The target is a segment of human myoferlin, a protein involved in membrane fusion and repair. The site is made mostly of loops, and the binder is a nanobody.

Target sequence: IDPFTADAGHTEFTDEVYQNESRYPGGDWKPAEDTYTDANGDKAASPSELTCPPGWEWEDDAWSYDINRAVDEKGWEYGITIPPDHKPKSWVAAEKMYHTHRRRRLVRKRKKDLTQTASSTAR

Starting nanobody: QVQLQESGGGLVQAGGSLRLSCAVSGITVSDSILYWYRQAPGKQRELVAIILTDGRTDYADSAKGRFTISRDNTKNTVYLQMDNLKPEDTAVYYCNALNRGIYYWGQGTQVTVSS

This is the structural model for those sequences.
């Protein structure tokens, strides 16, 4: 079903998406214009819109926040932009009043559907 | 027409002090968020200090305890007092203002700290 050669050694994968918020310094955090992005800051689908790829099924029941990184207790990391730039170049775990951007990583595991893989290899 | 003009830079020995000034015209400092940034040769521009419209301040870790941002609303001027200067503080220092959603930059003033 995949155009690629299936590899039985790849049985698990962790999908990721970043939730982004922004503010003026000292202000309240609000969803960023691109609320969901990949790790590079490029727009990505929201967790609710992401469907499991063909040949895979979700292992985790839901998306969860990854706190096993250099992040605060709720999973946030903080950055600034310096005009005219609008994307931070680095992130830190400790919030400062001057931070204008924060993001957190959501993860969800999926596993390969081996019954479909076995069927496709009957040749 | 908005202008931000920095002054007070120069050459100073390590351990010494300098006071930078940023004279502002065309906008009111009390209605603005004011910043000091710096850029060393070959490095990215980095935040040094911020003062909000309500007077709250914050500092980058590299500056905390040594630098003080302040303002004089009657002179429409922002200051950066720099104490216990180190050679790694050598950079062009920029004043920057956010007023009514618009950012304004000064031209910069050179600070050179000799060892």
């Amino acid at each position: 079903i995949d155009p690629f050669t299936a590899d039985a050694g790849h049985t698990e994968f962790t999908d990721e998406v970043y939730q982004n918020e922004s503010r003026y310094p000292g202000g309240d955090w609000k969803p960023a214009e691109d609320t969901y992005t990949d790790a590079n800051g490029d727009k990505a689908a929201s967790p609710s819109e992401l469907t499991c790829p063909p040949g895979w099924e979700w292992e985790d029941d839901a998306w969860s926040y990854d706190i096993n990184r250099a992040v605060d207790e709720k999973g946030w990391e903080y950055g600034i932009t310096i005009p005219p730039d609008h994307k931070p170049k680095s992130w830190v775990a400790a919030e400062k009043m001057y931070h204008t951007h924060r993001r957190r990583r959501l993860v969800r595991k999926r596993k390969k559907d081996l019954t479909q893989t076995a069927s496709s290899t009957a040749r | 027409q908005v202008q931000l003009q920095e002054s007070g830079g120069g050459l100073v020995q390590a351990g010494g002090s300098l006071r930078l000034s940023c004279a502002v015209s065309g906008i009111t400092v009390s209605d603005s968020i004011l910043y000091w940034y710096r850029q060393a040769p070959g490095k990215q521009r980095e935040l040094v200090a911020i003062i909000l419209t309500d007077g709250r301040t914050d500092y980058a870790d590299s500056a905390k305890g040594r630098f003080t941002i302040s303002r004089d609303n009657t002179k429409n001027t922002v200051y950066l007092q720099m104490d216990n200067l180190k050679p790694e503080d050598t950079a062009v220092y920029y004043c920057n203002a956010l007023n009514r959603g618009i950012y304004y930059w000064g031209q910069g003033t050179q600070v050179t700290v000799s060892s």

Numbering runs sequentially along each chain and follows no antibody scheme. At the start, CDR2 covers target P25, M97 and Y98, CDR3 meets target Y24 and P83, and framework residues lie against target I80, I82, P83, K96 and Y98. Below, target residues are labelled as such, and all others belong to the nanobody. Every structure and outcome here comes from computation, with nothing measured in the lab.

## Step 1: L98I

L98I leaves predicted affinity about where it was. This CDR3 leucine rests against target Y24, and isoleucine reaches target P25 as well. Among other shifts, R45 gains a salt bridge to target D85 and W105 leaves target I82. The added contacts bring no net benefit, so the starting design remains the current lead.

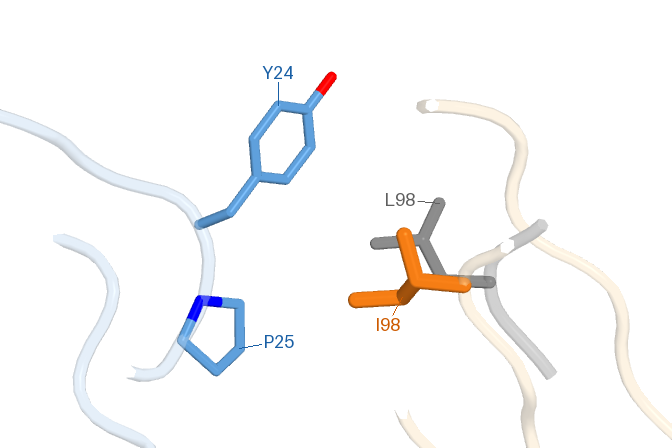
L98I beside target Y24 and P25, with the old side chain in gray, the new one in orange and target residues in blue. Here and below, any dashes link polar atoms that lie close in one sampled model; the discussion ignores those that don't recur across predictions.

## Step 2: L98D

With L98D, the modelled interaction is again essentially unchanged, and the replacement is not kept. Aspartate only grazes target Y24, while I33 picks up target P25 and R45 loses target I82. The leucine's contact appears dispensable in this background.

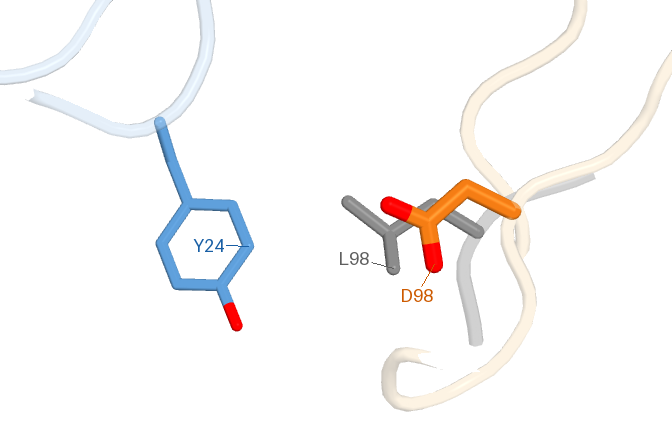
L98D next to target Y24.

## Step 3: Y35L/D58I/Y103D

Y35L/D58I/Y103D is predicted to destabilize the complex severely. No reliable pose emerges, so only the old contacts can guide us. D58 in CDR2 hydrogen-bonds to the backbone of target M97, Y103 in CDR3 lies on target P83, and Y35 in CDR1 just brushes target P25. Trading a ring for a charge beside a proline could be costly, but the three effects cannot be separated.

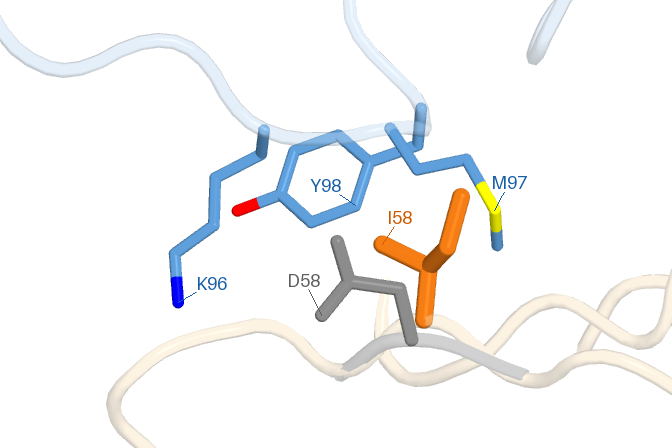
D58I overlaid on the earlier pose, with target K96, M97 and Y98.

## Step 4: D58G

Predicted affinity rises with D58G, which becomes the current lead. Glycine gives up the hydrogen bond to target M97 and nearly all of the aspartate's packing. R56 also leaves target M97, and D61 loses its salt bridge to target K96. The only gain is I33 against target P25, so the contacts do not readily explain the result.

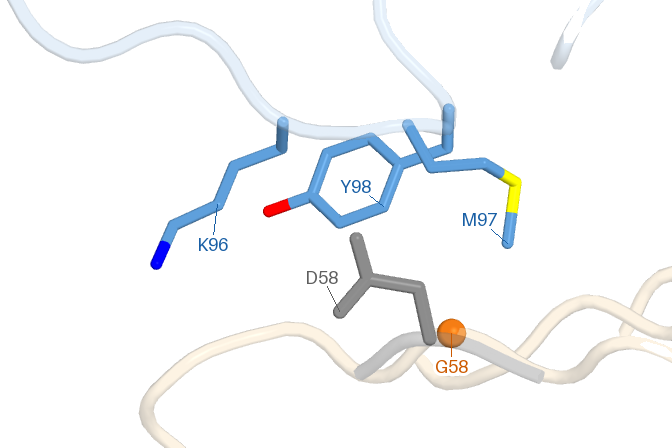
D58G near target K96, M97 and Y98.

## Step 5: I50V

The I50V variant is predicted to bind more weakly and is dropped. This CDR2 isoleucine spans target P25, M97 and Y98. Valine, one carbon shorter, keeps the latter two but misses the proline, which plausibly accounts for the cost in this background.

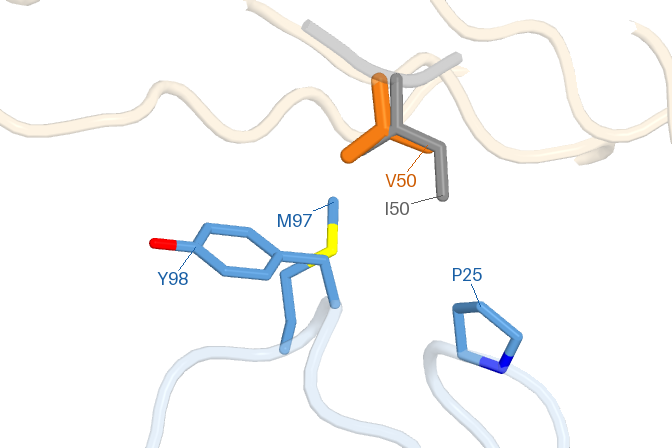
I50V among target P25, M97 and Y98.

## Step 6: Y35Q/I50V/G101P

Together, Y35Q/I50V/G101P are predicted to boost binding, and they join D58G in the current lead. V50 again misses target P25, Q35 has no persistent partner on the target, and P101 skims target Y24 as the glycine did. Nearby, R100 now settles against target Y24, while W105 loses target P83.

Proline may restrict CDR3 to a shape that presents R100 well. Since I50V alone was unfavorable, the gain probably depends on one or both of its companions, though neither is tested alone.

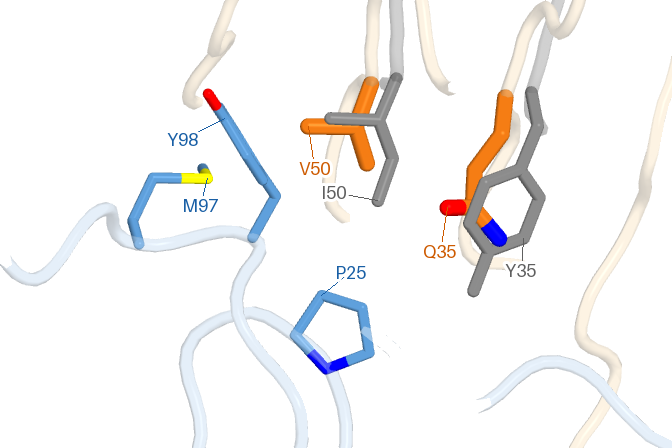
I50V and Y35Q with target P25, M97 and Y98.

## Step 7: V50Y/L52Y/Y59W

With V50Y/L52Y/Y59W, predicted affinity falls sharply, and the nanobody cannot be placed with confidence. In the current lead, V50 and L52 together cover target P25, M97 and Y98, with Y59 at the fringe. Three larger aromatic side chains may overcrowd this part of CDR2.

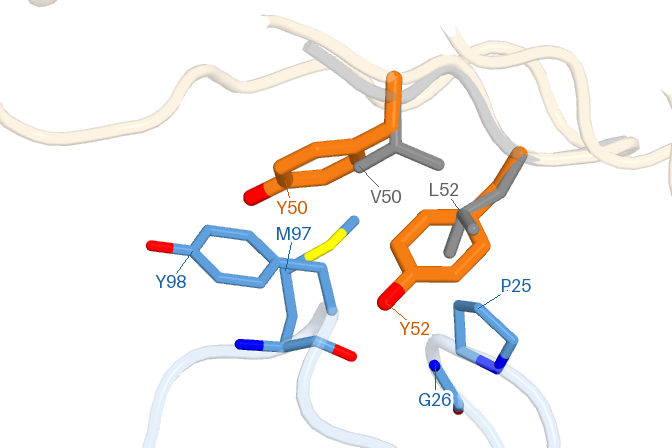
L52Y and V50Y superimposed on the earlier pose, with target P25, G26, M97 and Y98.

## Step 8: V50I/R100N

The modelled interaction gets weaker with V50I/R100N, so the current lead stands. The contacts would suggest otherwise: I50 regains target P25, and N100 stays against target Y24 while adding a hydrogen bond to it. Because isoleucine beat valine in step 5, suspicion falls on R100N, perhaps because arginine's long, flat-ended side chain suits a tyrosine ring better. The background has changed, however, so this is tentative.

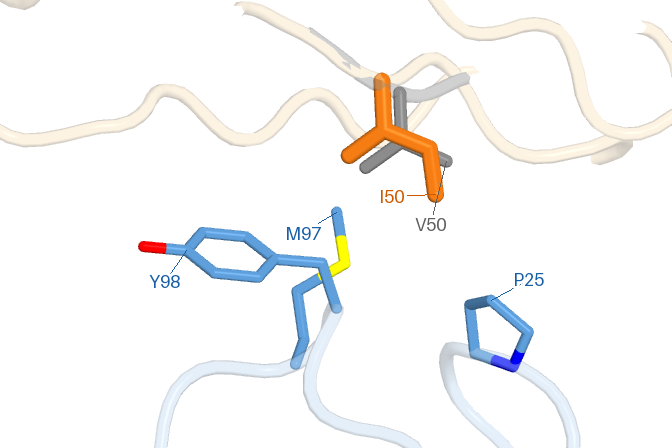
V50I facing target P25, M97 and Y98.

## Step 9: L52Q/R100F/Y103M

L52Q/R100F/Y103M is predicted to diminish binding greatly, leaving no trustworthy pose. It alters L52 on target P25 and M97, R100 on target Y24, and Y103 on target P83. A polar amide may fit the leucine's nonpolar surroundings poorly, but either CDR3 replacement could also contribute.

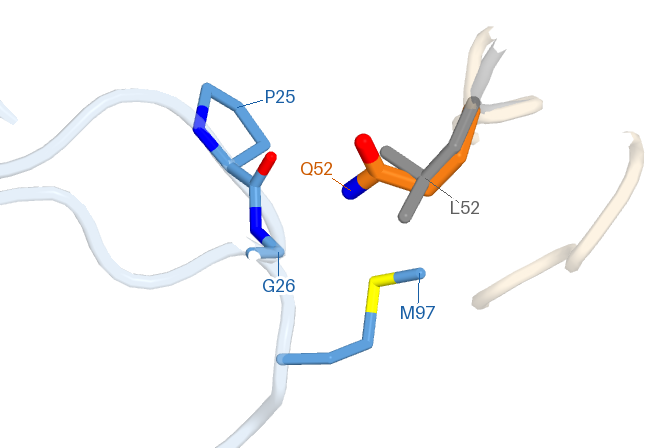
L52Q placed on the earlier pose, beside target P25, G26 and M97.

## Step 10: L52E/T57S/G58N

Predicted affinity falls steeply for L52E/T57S/G58N, and the binding geometry becomes uncertain. T57 and G58 have only glancing contact with the target, whereas L52 sits against target P25 and M97. Burying a charge there is a likely penalty, although losing glycine's backbone freedom may matter too.

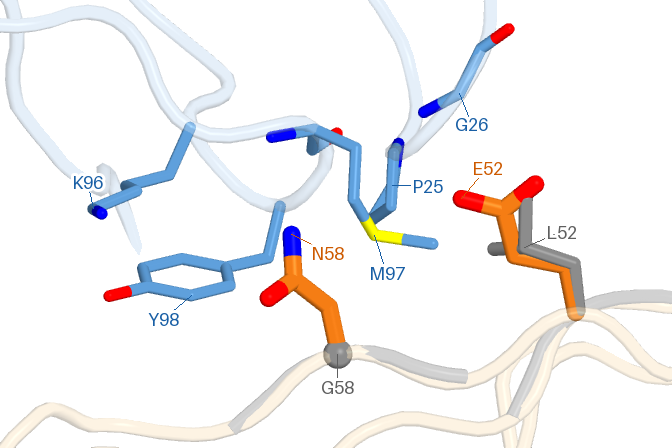
L52E and G58N mapped onto the earlier pose, with target P25, G26, K96, M97 and Y98.

## Step 11: L52D/Y59V

The L52D/Y59V variant is predicted to bind far more weakly, again without a dependable pose. Y59 only brushes target Y98, so the likelier cause is a short, charged side chain facing target P25 and M97. That fits a preference for leucine at 52 without isolating it.

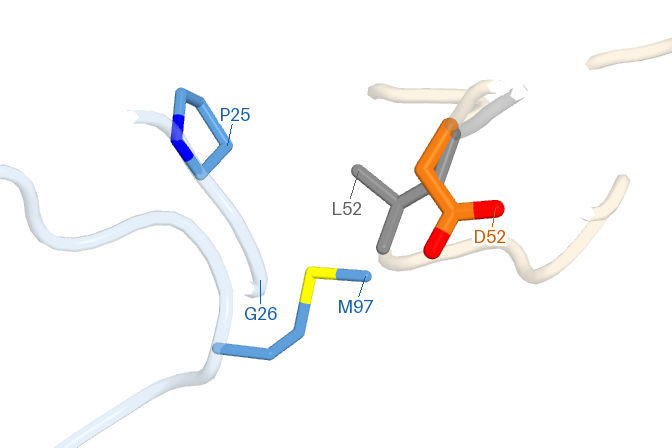
L52D overlaid on the earlier pose, near target P25, G26 and M97.

## Step 12: I33Y/G58V

I33Y/G58V makes the modelled interaction much weaker, and no clear placement is found. I33 in CDR1 leans on target P25, where tyrosine may be too large. Branched valine may also fit badly where G58 passes close to target M97 and Y98.

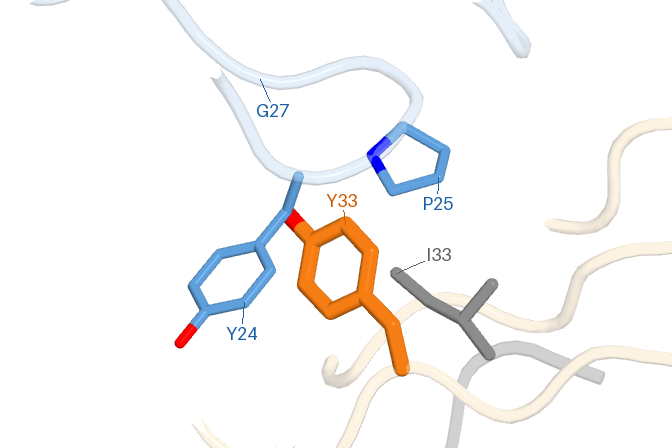
I33Y with target Y24, P25 and G27.

## Step 13: I33Y/Y59W/Y103R

The combination I33Y/Y59W/Y103R is predicted to destabilize the complex greatly, and the current lead is still the one from step 6. There is no credible new pose to inspect. Arginine removes the ring that lay on target P83, but I33Y and Y59W have each appeared in other badly weakened variants, so the cause is unresolved.

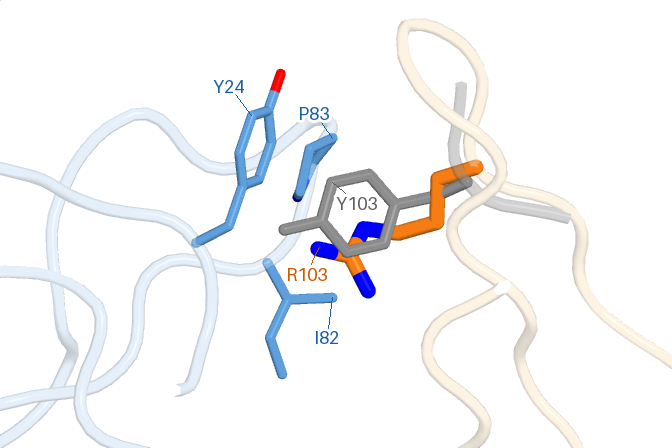
Y103R set on the earlier pose, with target Y24, I82 and P83.

## Step 14: G58D/L98I

With G58D/L98I, the nanobody is predicted to bind more tightly and becomes the current lead. The restored aspartate hydrogen-bonds to the backbone of target M97 and nestles against target M97 and Y98, while I98 covers both target Y24 and P25. L52 adds target G26, R56 returns to target M97, and the backbone of Y59 bonds to target K96, although V50 loses target M97.

Earlier, L98I was neutral and removing D58 helped. Their joint success suggests that they depend on each other or on the replacements from step 6.

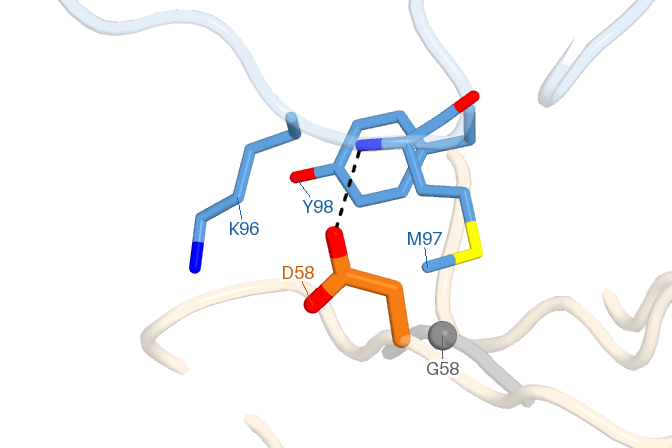
G58D alongside target K96, M97 and Y98.

## Step 15: Q35V/D58Y

Q35V/D58Y brings a large fall in predicted affinity. Y58 still touches target M97 but loses the hydrogen bond and the contact with target Y98. The contacts just gained by L52, R56 and Y59 disappear too, suggesting that CDR2 sits less snugly. V35 loses glutamine's faint contact with target P25 and Y98 and may share the blame.

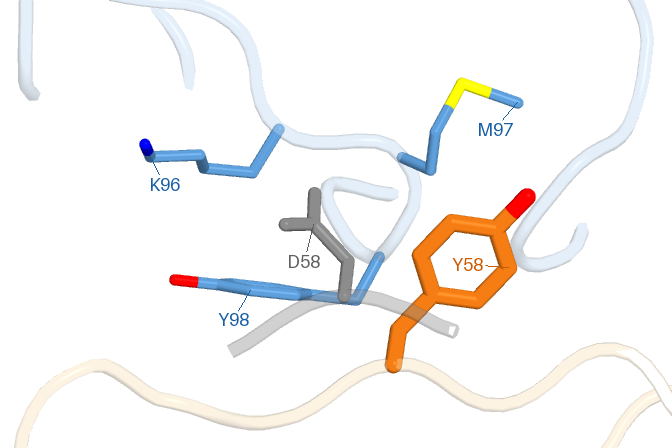
D58Y near target K96, M97 and Y98.

## Step 16: Q35L/R56G/P101L

The modelled interaction gets far weaker with Q35L/R56G/P101L. Glycine surrenders most of R56's contact with target M97, and L35 stays peripheral. L101 now presses against target Y24, but R100 no longer does. This fits the idea that proline positions R100, though the loss at 56 could be just as important.

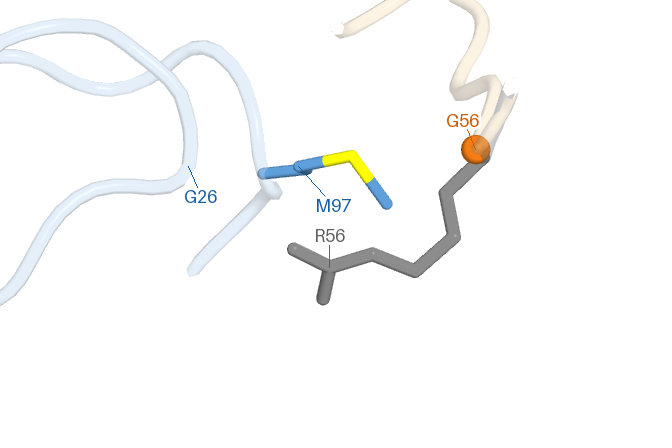
R56G beside target G26 and M97.

## Step 17: D58L

D58L alone is predicted to diminish binding severely and is discarded. Leucine still lies against target M97 and Y98, but its side chain cannot hydrogen-bond. L52 and R56 also lose target M97, and V50 loses target Y98. Since glycine worked earlier without that bond, the trouble is probably nonpolar bulk that unsettles its neighbors while offering no polar anchor.

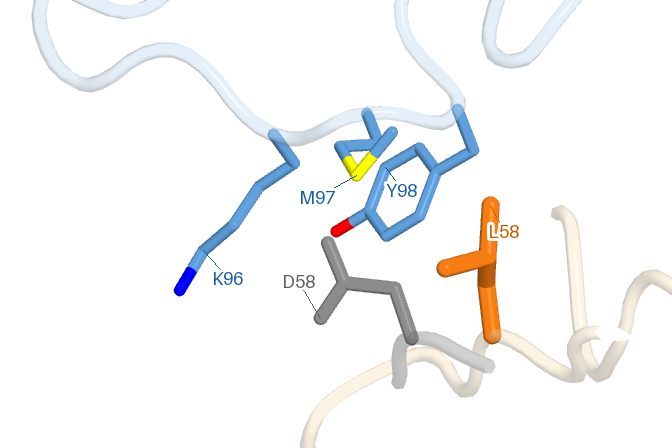
D58L with target K96, M97 and Y98.

## What this target wants

The best design is the one from step 14, which differs from the start by Y35Q/I50V/L98I/G101P. It is predicted to bind far more tightly than the starting nanobody, with a confidently modelled interface.

Final nanobody: QVQLQESGGGLVQAGGSLRLSCAVSGITVSDSILQWYRQAPGKQRELVAVILTDGRTDYADSAKGRFTISRDNTKNTVYLQMDNLKPEDTAVYYCNAINRPIYYWGQGTQVTVSS

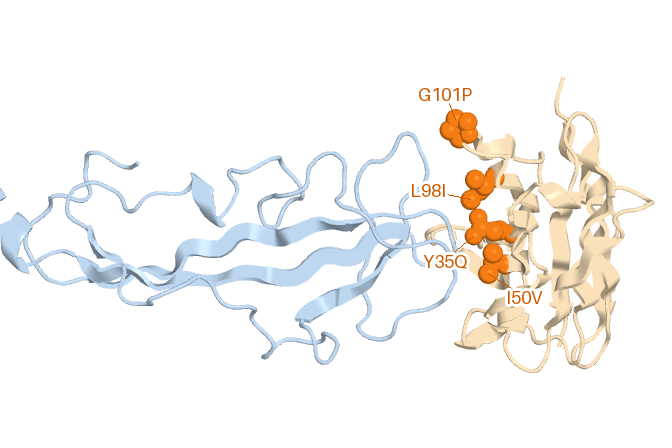
The whole final complex, with the target in pale blue, the nanobody in pale orange and side chains that differ from the start as orange spheres.

The predictions favor moderately sized aliphatic side chains over target P25, M97 and Y98, supplied by I33, V50 and L52, with R56 alongside. At 58 they favor aspartate bonded to the target backbone or, in the starting background, glycine. I98 and R100 cover target Y24, and Y103 rests on target P83. Q35 and P101 make little contact but are best kept as a set with V50. In the framework, which no step varies, Y37 and W105 meet target I82, L47 meets target I80 and Y98, and D61 pairs with target K96.

The predictions argue most directly against a bulky nonpolar residue at 58. They also disfavor polar, charged or aromatic residues at 52, tyrosine at 33 or 50, and loss of the ring at 103, although those warnings all come from combined replacements.